# Tuning an antibody against UPF0235 protein E6H57_10880

The target is UPF0235 protein E6H57_10880, from unclassified Betaproteobacteria.

Target sequence: MILELHVQPGARRTEFAGRHGERIKIRLAARAVDNKANEVLVEFLAEHYRVPRSSVRIAAGLRTRQKRVVIEGV

Starting antibody Fv, with heavy and light chains each numbered sequentially: VH: QVQLQESGPGLVKPSETLSLTCSVSGGSIRDFQLTWIRQPPGKGLEWVGYIYYSGKAYYNPSLKSRITISVAPSKNHFSLELTSMTAADTAVYYCARSDEFEVIGIGYWGQGTLVTVSS VL: DIVMTQSPVSLPVTPGEPASISCNSSQSVVNKFGTNLLDWYLQKPGQSPKLMIYLASLRVFGVPDRFSGSGSGTDFTLKISRVEAEDVGVYYCMQRFKVPYTFGPGTRVDIK

This is the structural model for those sequences.
Amino acid sequence: MILELHVQPGARRTEFAGRHGERIKIRLAARAVDNKANEVLVEFLAEHYRVPRSSVRIAAGLRTRQKRVVIEGV
Amino acid sequence: QVQLQESGPGLVKPSETLSLTCSVSGGSIRDFQLTWIRQPPGKGLEWVGYIYYSGKAYYNPSLKSRITISVAPSKNHFSLELTSMTAADTAVYYCARSDEFEVIGIGYWGQGTLVTVSS
Amino acid sequence: DIVMTQSPVSLPVTPGEPASISCNSSQSVVNKFGTNLLDWYLQKPGQSPKLMIYLASLRVFGVPDRFSGSGSGTDFTLKISRVEAEDVGVYYCMQRFKVPYTFGPGTRVDIK
Repeated sequence: MILELHVQPGARRTEFAGRHGERIKIRLAARAVDNKANEVLVEFLAEHYRVPRSSVRIAAGLRTRQKRVVIEGV
Repeated sequence: QVQLQESGPGLVKPSETLSLTCSVSGGSIRDFQLTWIRQPPGKGLEWVGYIYYSGKAYYNPSLKSRITISVAPSKNHFSLELTSMTAADTAVYYCARSDEFEVIGIGYWGQGTLVTVSS
Repeated sequence: DIVMTQSPVSLPVTPGEPASISCNSSQSVVNKFGTNLLDWYLQKPGQSPKLMIYLASLRVFGVPDRFSGSGSGTDFTLKISRVEAEDVGVYYCMQRFKVPYTFGPGTRVDIK
């Protein structure tokens, strides 16, 4: 499964927030789009899809708000 | 526009197997929950099960020994087989697809097909 | 299985007046991040169900803003601020926190 996301850091809590254009919008409880924010995003998606963290991989956009995420085992 | 259409018999004899097909047009069946829901006449909705494109399926435990859901990738179809039909299985059967990889929920529904089990 | 209940069973409404529908789950439908895996569907007479609200409070694109969802955990509410004739039908909540996914029994909204 491949997700096309728009992430918004600086939120109070990590949550789905509707759409941003054709992308699913996620608010992140993290201050910036960096490795820490990416770890929060991976844990959030792993919880939602009930898969191990190792099944969730950011394939593109490690340092940007537009991210492509691969989710295996669904 | 994604469109789903159920097809199959409207009348099934008791103890026989129901076989329904869902045709999906205008969109992909990859990376979505491909779902069957049913509704007995005048009653509420019951989730039957879903399948992913990979063939991994999840069934309602109340029906699981009688259900098979499968995917026909080359035809952009998925199907339901329900064995040992009884009057309790009389219902409108809907095929459906999740929206946005099950973030949004069951966003696309077929029009439904009534299946009557004759006594 | 998670049992879903709804109240009222039937809700006759004068056009232009508000409506409120409750949904309760026998177990929590919220995940570790606080995501409520609870959706609302409208089935208009003679039609297939239509997804209206997802994740308790988010409107599907094209759903009027007079529809709002709220709640968390086990208790959820769908509100229609001013009911219109096109809003008539049966409203179902559904949890997708745990398989099997389960619907509430429905709340019928009618114009009186």

All structures and binding outcomes here are computed predictions, not measurements.

## Trial 1

Heavy Ser54 to Asn, heavy Phe101 to Leu, light Asn31 to Leu and light Leu58 to Phe together reduce predicted binding. In CDR-H3, Leu101 preserves the packing against target Met1 and Leu3. Light Leu31 additionally reaches target His48, and light Phe58 spreads onto target Ala17 and Gly18. These gains leave the decline unexplained, and the starting design remains the parent sequence.

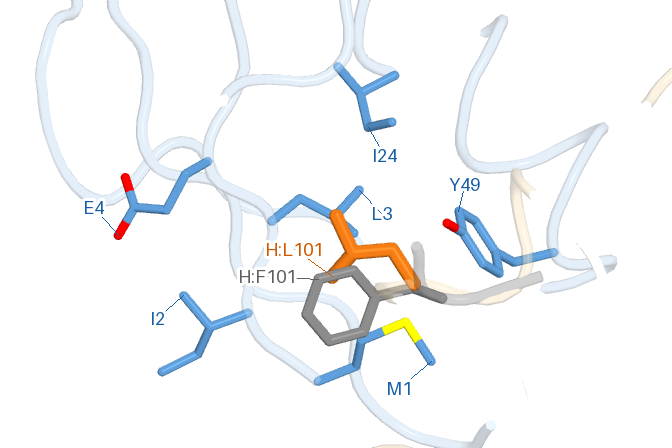
Heavy Phe101 to Leu near target Met1, Leu3 and Tyr49, with the old side chain gray, the new one orange and target residues blue. Throughout, dashed lines are the polar contacts of just the one model drawn; the description keeps to bonds found in a majority of the models.

## Trial 2

Heavy Glu100 to Pro, Phe101 to Gly and Val103 to Pro, all in CDR-H3, improve predicted binding. The loop gives up its salt bridge from Glu100 to target Arg19 and its aromatic packing against target Met1 and Leu3, while Pro103 still rests on target Phe16 and Ile24. Lost contacts cannot explain a gain, but rigid prolines and a flexible glycine may favor a better loop shape. This becomes the parent sequence.

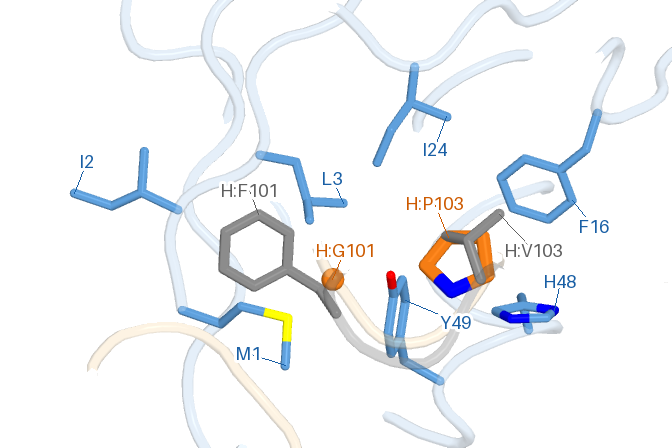
Heavy Val103 to Pro and Phe101 to Gly near target Leu3, Phe16 and Ile24.

## Trial 3

Heavy Lys56 to His, heavy Pro103 to Val, light Phe33 to Asn and light Gly34 to Asp are predicted to be strongly deleterious. In CDR-L1, Phe33 lies against target Thr14, Glu43, Phe44 and Glu47, whereas the small, polar Asn finds no lasting partner. The antibody shifts, and heavy Val103 leaves target Phe16 and Ile24.

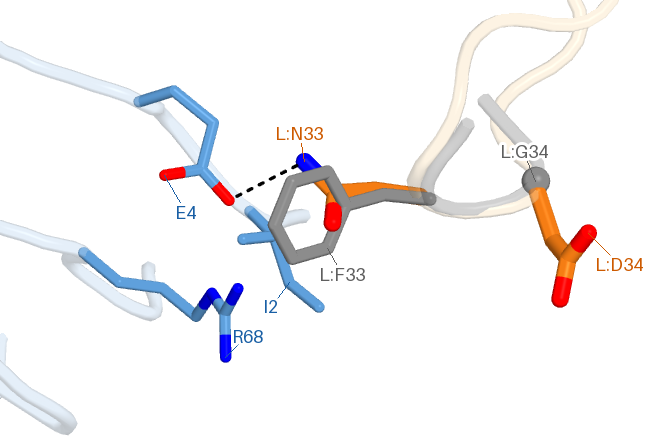
Light Phe33 to Asn and Gly34 to Asp with target Ile2, Glu4 and Arg68, the old binder overlaid on the new pose.

## Trial 4

With heavy Asp31 to Gln, heavy Pro100 to Gln, light Lys32 to Thr and light Leu55 to Pro, the predicted effect is negative. Heavy Gln31 adds packing against target Leu3, and light Thr32 gains a hydrogen bond to target Glu47. However, the pose moves and Pro55 in CDR-L2 loses target Phe16, a hydrophobic contact that may outweigh those additions.

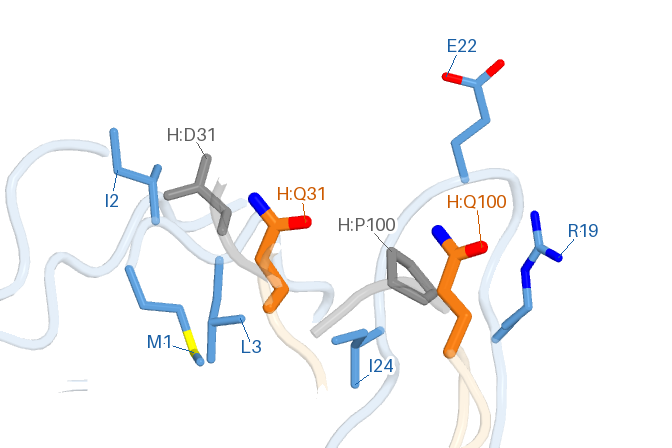
Heavy Asp31 to Gln and Pro100 to Gln near target Met1, Leu3 and Arg19.

## Trial 5

Heavy Lys56 to Leu, Pro100 to Met and Glu102 to Met, with light Asn31 to His, sharply reduce predicted binding. Heavy Met100 settles against target Ile24, and light His31 reaches target Phe44 while keeping Glu47. The contacts offer no clear cause, though removing the proline may loosen CDR-H3.

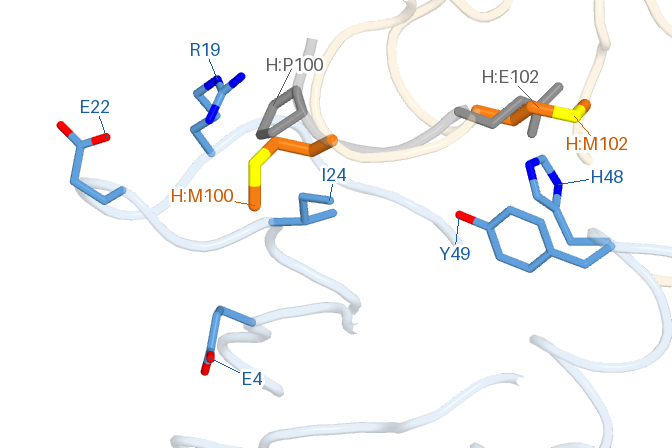
Heavy Pro100 to Met and Glu102 to Met near target Ile24, His48 and Tyr49.

## Trial 6

Heavy Lys56 to Ala joins light Phe33 to Leu, Tyr54 to Phe and Leu55 to Tyr, and the predicted effect is strongly negative. In the parent sequence, light Phe33 covers the target helix around Phe44 and light Leu55 meets target Phe16. The variant cannot be placed reliably, so its contacts are unknown.

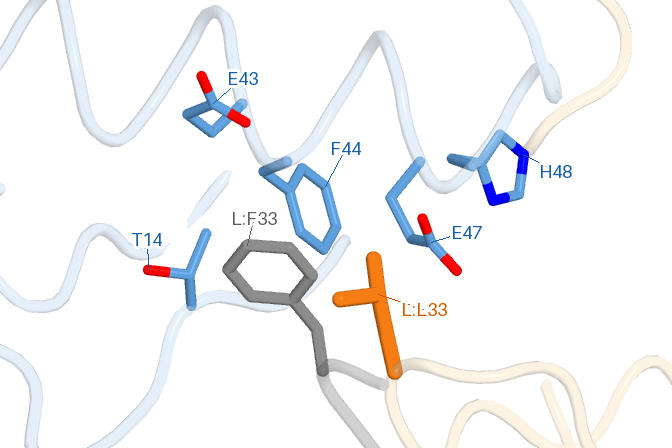
Light Phe33 to Leu with target Glu43, Phe44, Glu47 and His48.

## Trial 7

Combining heavy Asp31 to Asn with light Phe33 to Leu, Leu37 to Gly and Leu58 to Pro greatly reduces predicted binding. No dependable pose emerges. Removing both the light Phe33 ring and light Leu58, which lies against target Phe16 and Ala17, plausibly weakens two hydrophobic footholds at once.

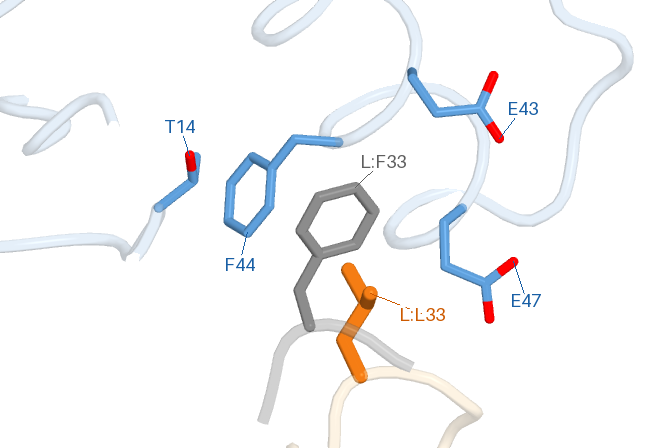
Light Phe33 to Leu with target Thr14, Glu43, Phe44 and Glu47.

## Trial 8

Heavy Pro100 to Phe, with light Lys32 to His, Phe33 to Ala and Tyr54 to Leu, is predicted to be highly deleterious. Light Lys32 and Phe33 both hold target Glu47 in the parent sequence. Alanine is probably too small to replace the ring, although the new pose is too uncertain to interpret.

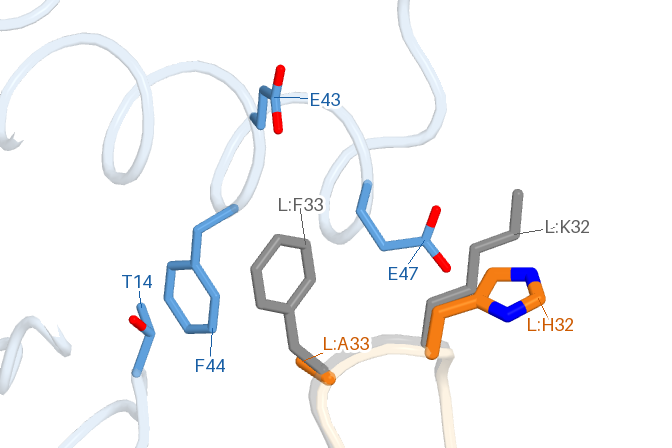
Light Phe33 to Ala and Lys32 to His, overlaid on the earlier pose near target Phe44 and Glu47.

## Trial 9

After heavy Phe32 to Tyr, heavy Lys56 to Arg and light Asn31 to Thr, predicted binding is much reduced. Arg56 in CDR-H2 gains a hydrogen bond to the backbone of target Gly73, and heavy position 32 stays off the interface. Light Thr31 only grazes target Glu47, suggesting that its shorter, branched side chain fits less well than Asn.

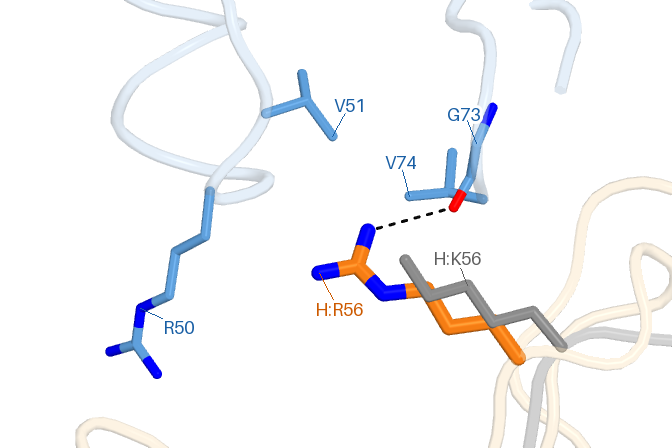
Heavy Lys56 to Arg near target Gly73 and Val74.

## Trial 10

Heavy Lys56 to Ser, light Lys32 to Tyr and light Phe33 to Leu have a large negative predicted effect. Both light substitutions alter the stretch that grips target Glu47, and the antibody has no trustworthy placement. Leucine is hydrophobic but lacks the broad, flat face this site may need.

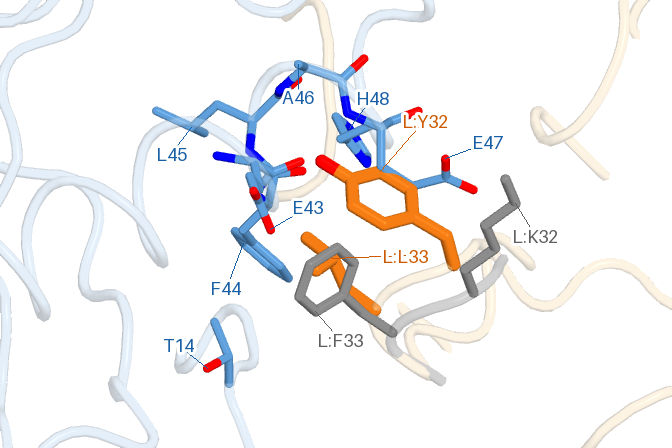
Light Phe33 to Leu and Lys32 to Tyr, overlaid on the earlier pose near target Glu43, Phe44 and Glu47.

## Trial 11

Heavy Asp31 to Val, Tyr52 to Trp, Pro100 to Phe and Glu102 to Ile reduce predicted binding substantially. Trp52 in CDR-H2 keeps target Val74 but loses Met1. In CDR-H3, Phe100 merely brushes target Arg19, and Ile102 loses faint contact with target His48 and Tyr49. The added hydrophobic bulk apparently finds nowhere to bury itself.

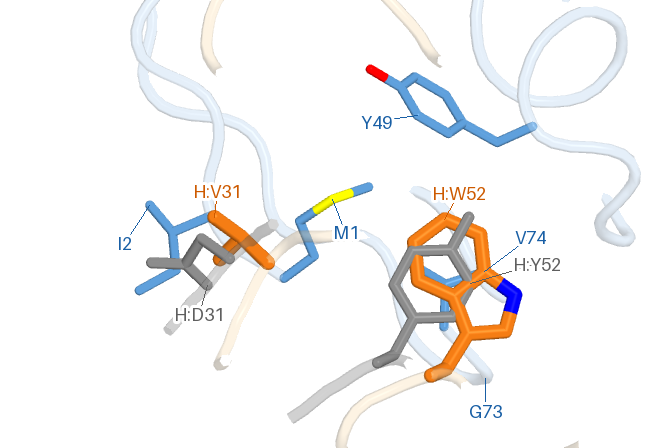
Heavy Tyr52 to Trp and Asp31 to Val near target Met1 and Val74.

## Trial 12

Heavy Asp31 to Glu, heavy Pro103 to Gly, light Gly34 to Pro and light Phe97 to Leu are predicted to be deleterious. Heavy Glu31 trades target Met1 for Leu3, while light Leu97 retains the backbone hydrogen bond to target Arg50. Lacking a side chain, heavy Gly103 surrenders the packing against target Phe16 and Ile24, a likely cost.

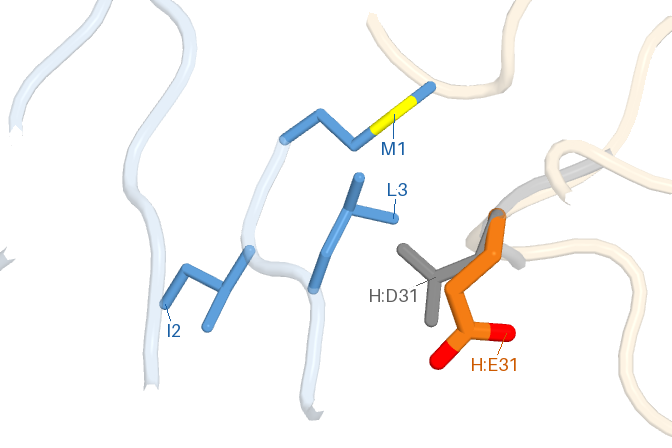
Heavy Asp31 to Glu near target Met1, Ile2 and Leu3, the old binder overlaid on the new pose.

## Trial 13

Heavy Gln33 to Glu accompanies light Asn31 to Thr, Ser57 to Lys and Lys98 to Gln. Predicted binding is greatly reduced. Light Thr31 again loosens contact with target Glu47. Light Lys57 forms a new salt bridge to target Glu15 but also approaches target Arg13, where repulsion may offset the attraction.

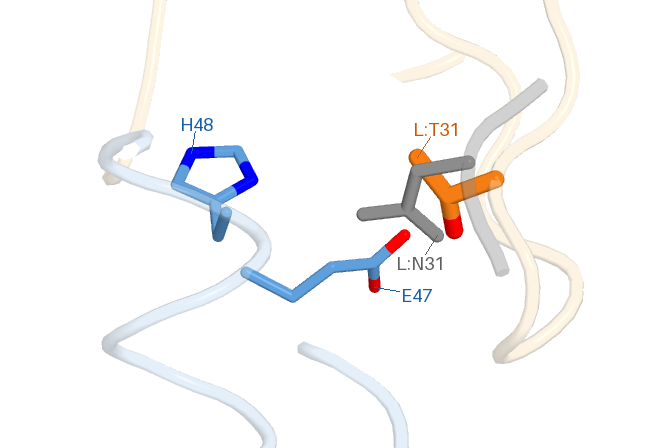
Light Asn31 to Thr near target Glu47 and His48.

## Trial 14

For heavy Glu102 to Val, light Phe33 to Tyr and light Leu37 to Gln, the predicted effect is strongly negative. Light Tyr33 stays on the target helix but loses target Thr14. Light Gln37 hydrogen-bonds to target His48, from which heavy Val102 withdraws. These modest changes do not readily explain so large a drop.

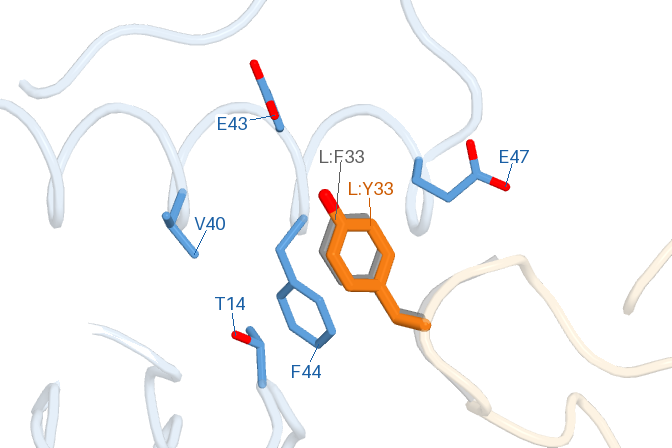
Light Phe33 to Tyr near target Thr14, Glu43, Phe44 and Glu47.

## Trial 15

Heavy Lys56 to Arg, Ile104 to Asn and Ile106 to Ala, with light Lys32 to Arg, are predicted to be beneficial. Light Arg32 keeps the backbone hydrogen bond to target Glu47 and adds a salt bridge, for which its guanidinium group is well suited. Heavy Asn104 now rests against target Tyr49, while heavy Arg56 and Ala106 make little or no contact.

Elsewhere, heavy Asp99 gains a salt bridge to target Arg19, and light Arg96 a backbone hydrogen bond to target Arg50. These polar links may explain the gain, though no substitution can take sole credit. All four enter the parent sequence.

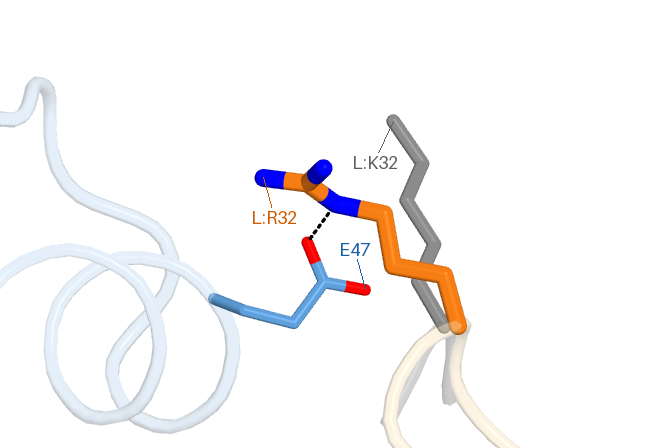
Light Lys32 to Arg beside target Glu47.

## Trial 16

Heavy Asp31 to Ser, with light Phe33 to Leu, Leu55 to Ile and Leu58 to Val, sharply reduces predicted binding. The original residues engage target Met1 and Ile2, the helix around Phe44, and Phe16. Even conservative swaps may disturb that fit, but the modelled complex is too uncertain to show how.

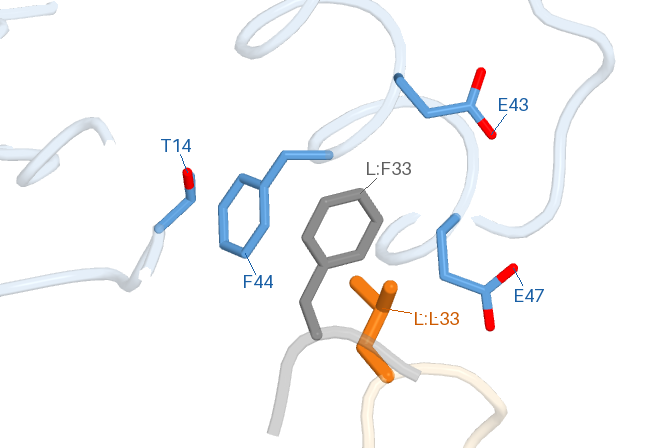
Light Phe33 to Leu with target Thr14, Glu43, Phe44 and Glu47.

## Trial 17

Heavy Tyr52 to Phe, heavy Gly101 to His, light Tyr54 to Asn and light Leu58 to Asn are predicted to be strongly deleterious. Heavy His101 engages target Arg19 and Glu22, perhaps displacing heavy Asp99, whose salt bridge disappears. Polar light Asn58 only skims target Phe16 and Ala17, and light Arg32 loses its backbone hydrogen bond to target Glu47.

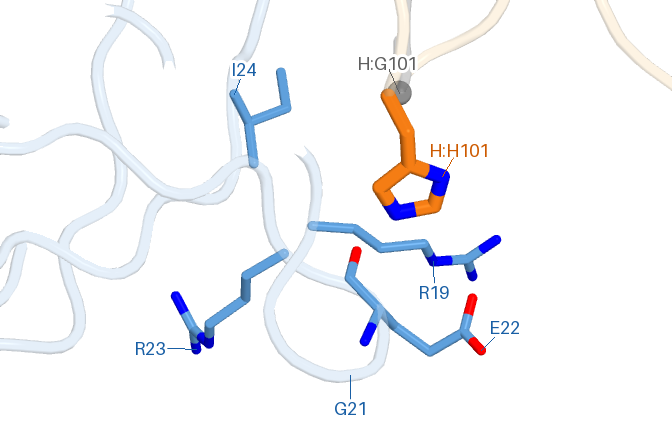
Heavy Gly101 to His near target Arg19, Glu22 and Ile24.

## The final design

The best design comes from trial 15, with predicted binding greatly improved over the start. It carries heavy Pro100, Gly101 and Pro103 from trial 2, plus heavy Arg56, Asn104 and Ala106 and light Arg32.

Final sequence: VH: QVQLQESGPGLVKPSETLSLTCSVSGGSIRDFQLTWIRQPPGKGLEWVGYIYYSGRAYYNPSLKSRITISVAPSKNHFSLELTSMTAADTAVYYCARSDPGEPNGAGYWGQGTLVTVSS VL: DIVMTQSPVSLPVTPGEPASISCNSSQSVVNRFGTNLLDWYLQKPGQSPKLMIYLASLRVFGVPDRFSGSGSGTDFTLKISRVEAEDVGVYYCMQRFKVPYTFGPGTRVDIK

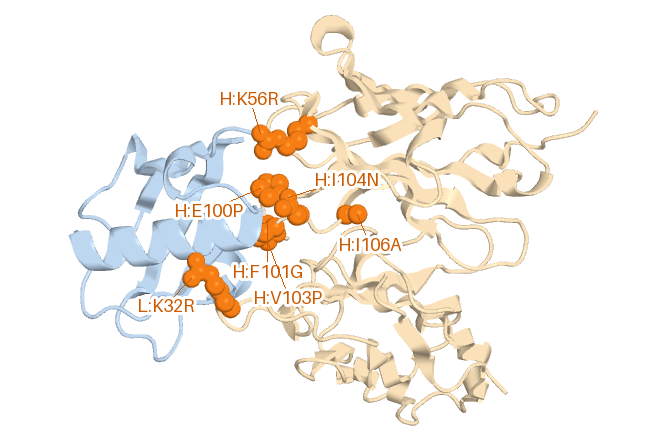
The final complex, with the target pale blue, the binder pale orange and side chains that differ from the start as orange spheres.

## What this target wants

Along the target helix at Glu43, Phe44 and Glu47, the predictions favor an aromatic Phe at light 33, a positive Arg at light 32 and Asn at light 31. Around target Phe16, they favor nonpolar packing from light Leu55, light Leu58 and heavy Pro103.

In CDR-H3, compact Pro100 and Gly101 are preferred, with acidic Asp99 meeting target Arg19 and Asn104 against target Tyr49. Heavy Asp31 and Tyr52 cover the target's termini, while light Arg96 and Phe97 make backbone hydrogen bonds to target Arg50.

The predictions argue against replacing light Phe33 or Asn31, disturbing the CDR-L2 leucines, or adding bulk at heavy 100 and 101. Because substitutions always come in groups, these preferences are inferences, and an extra contact alone is no assurance of better predicted binding.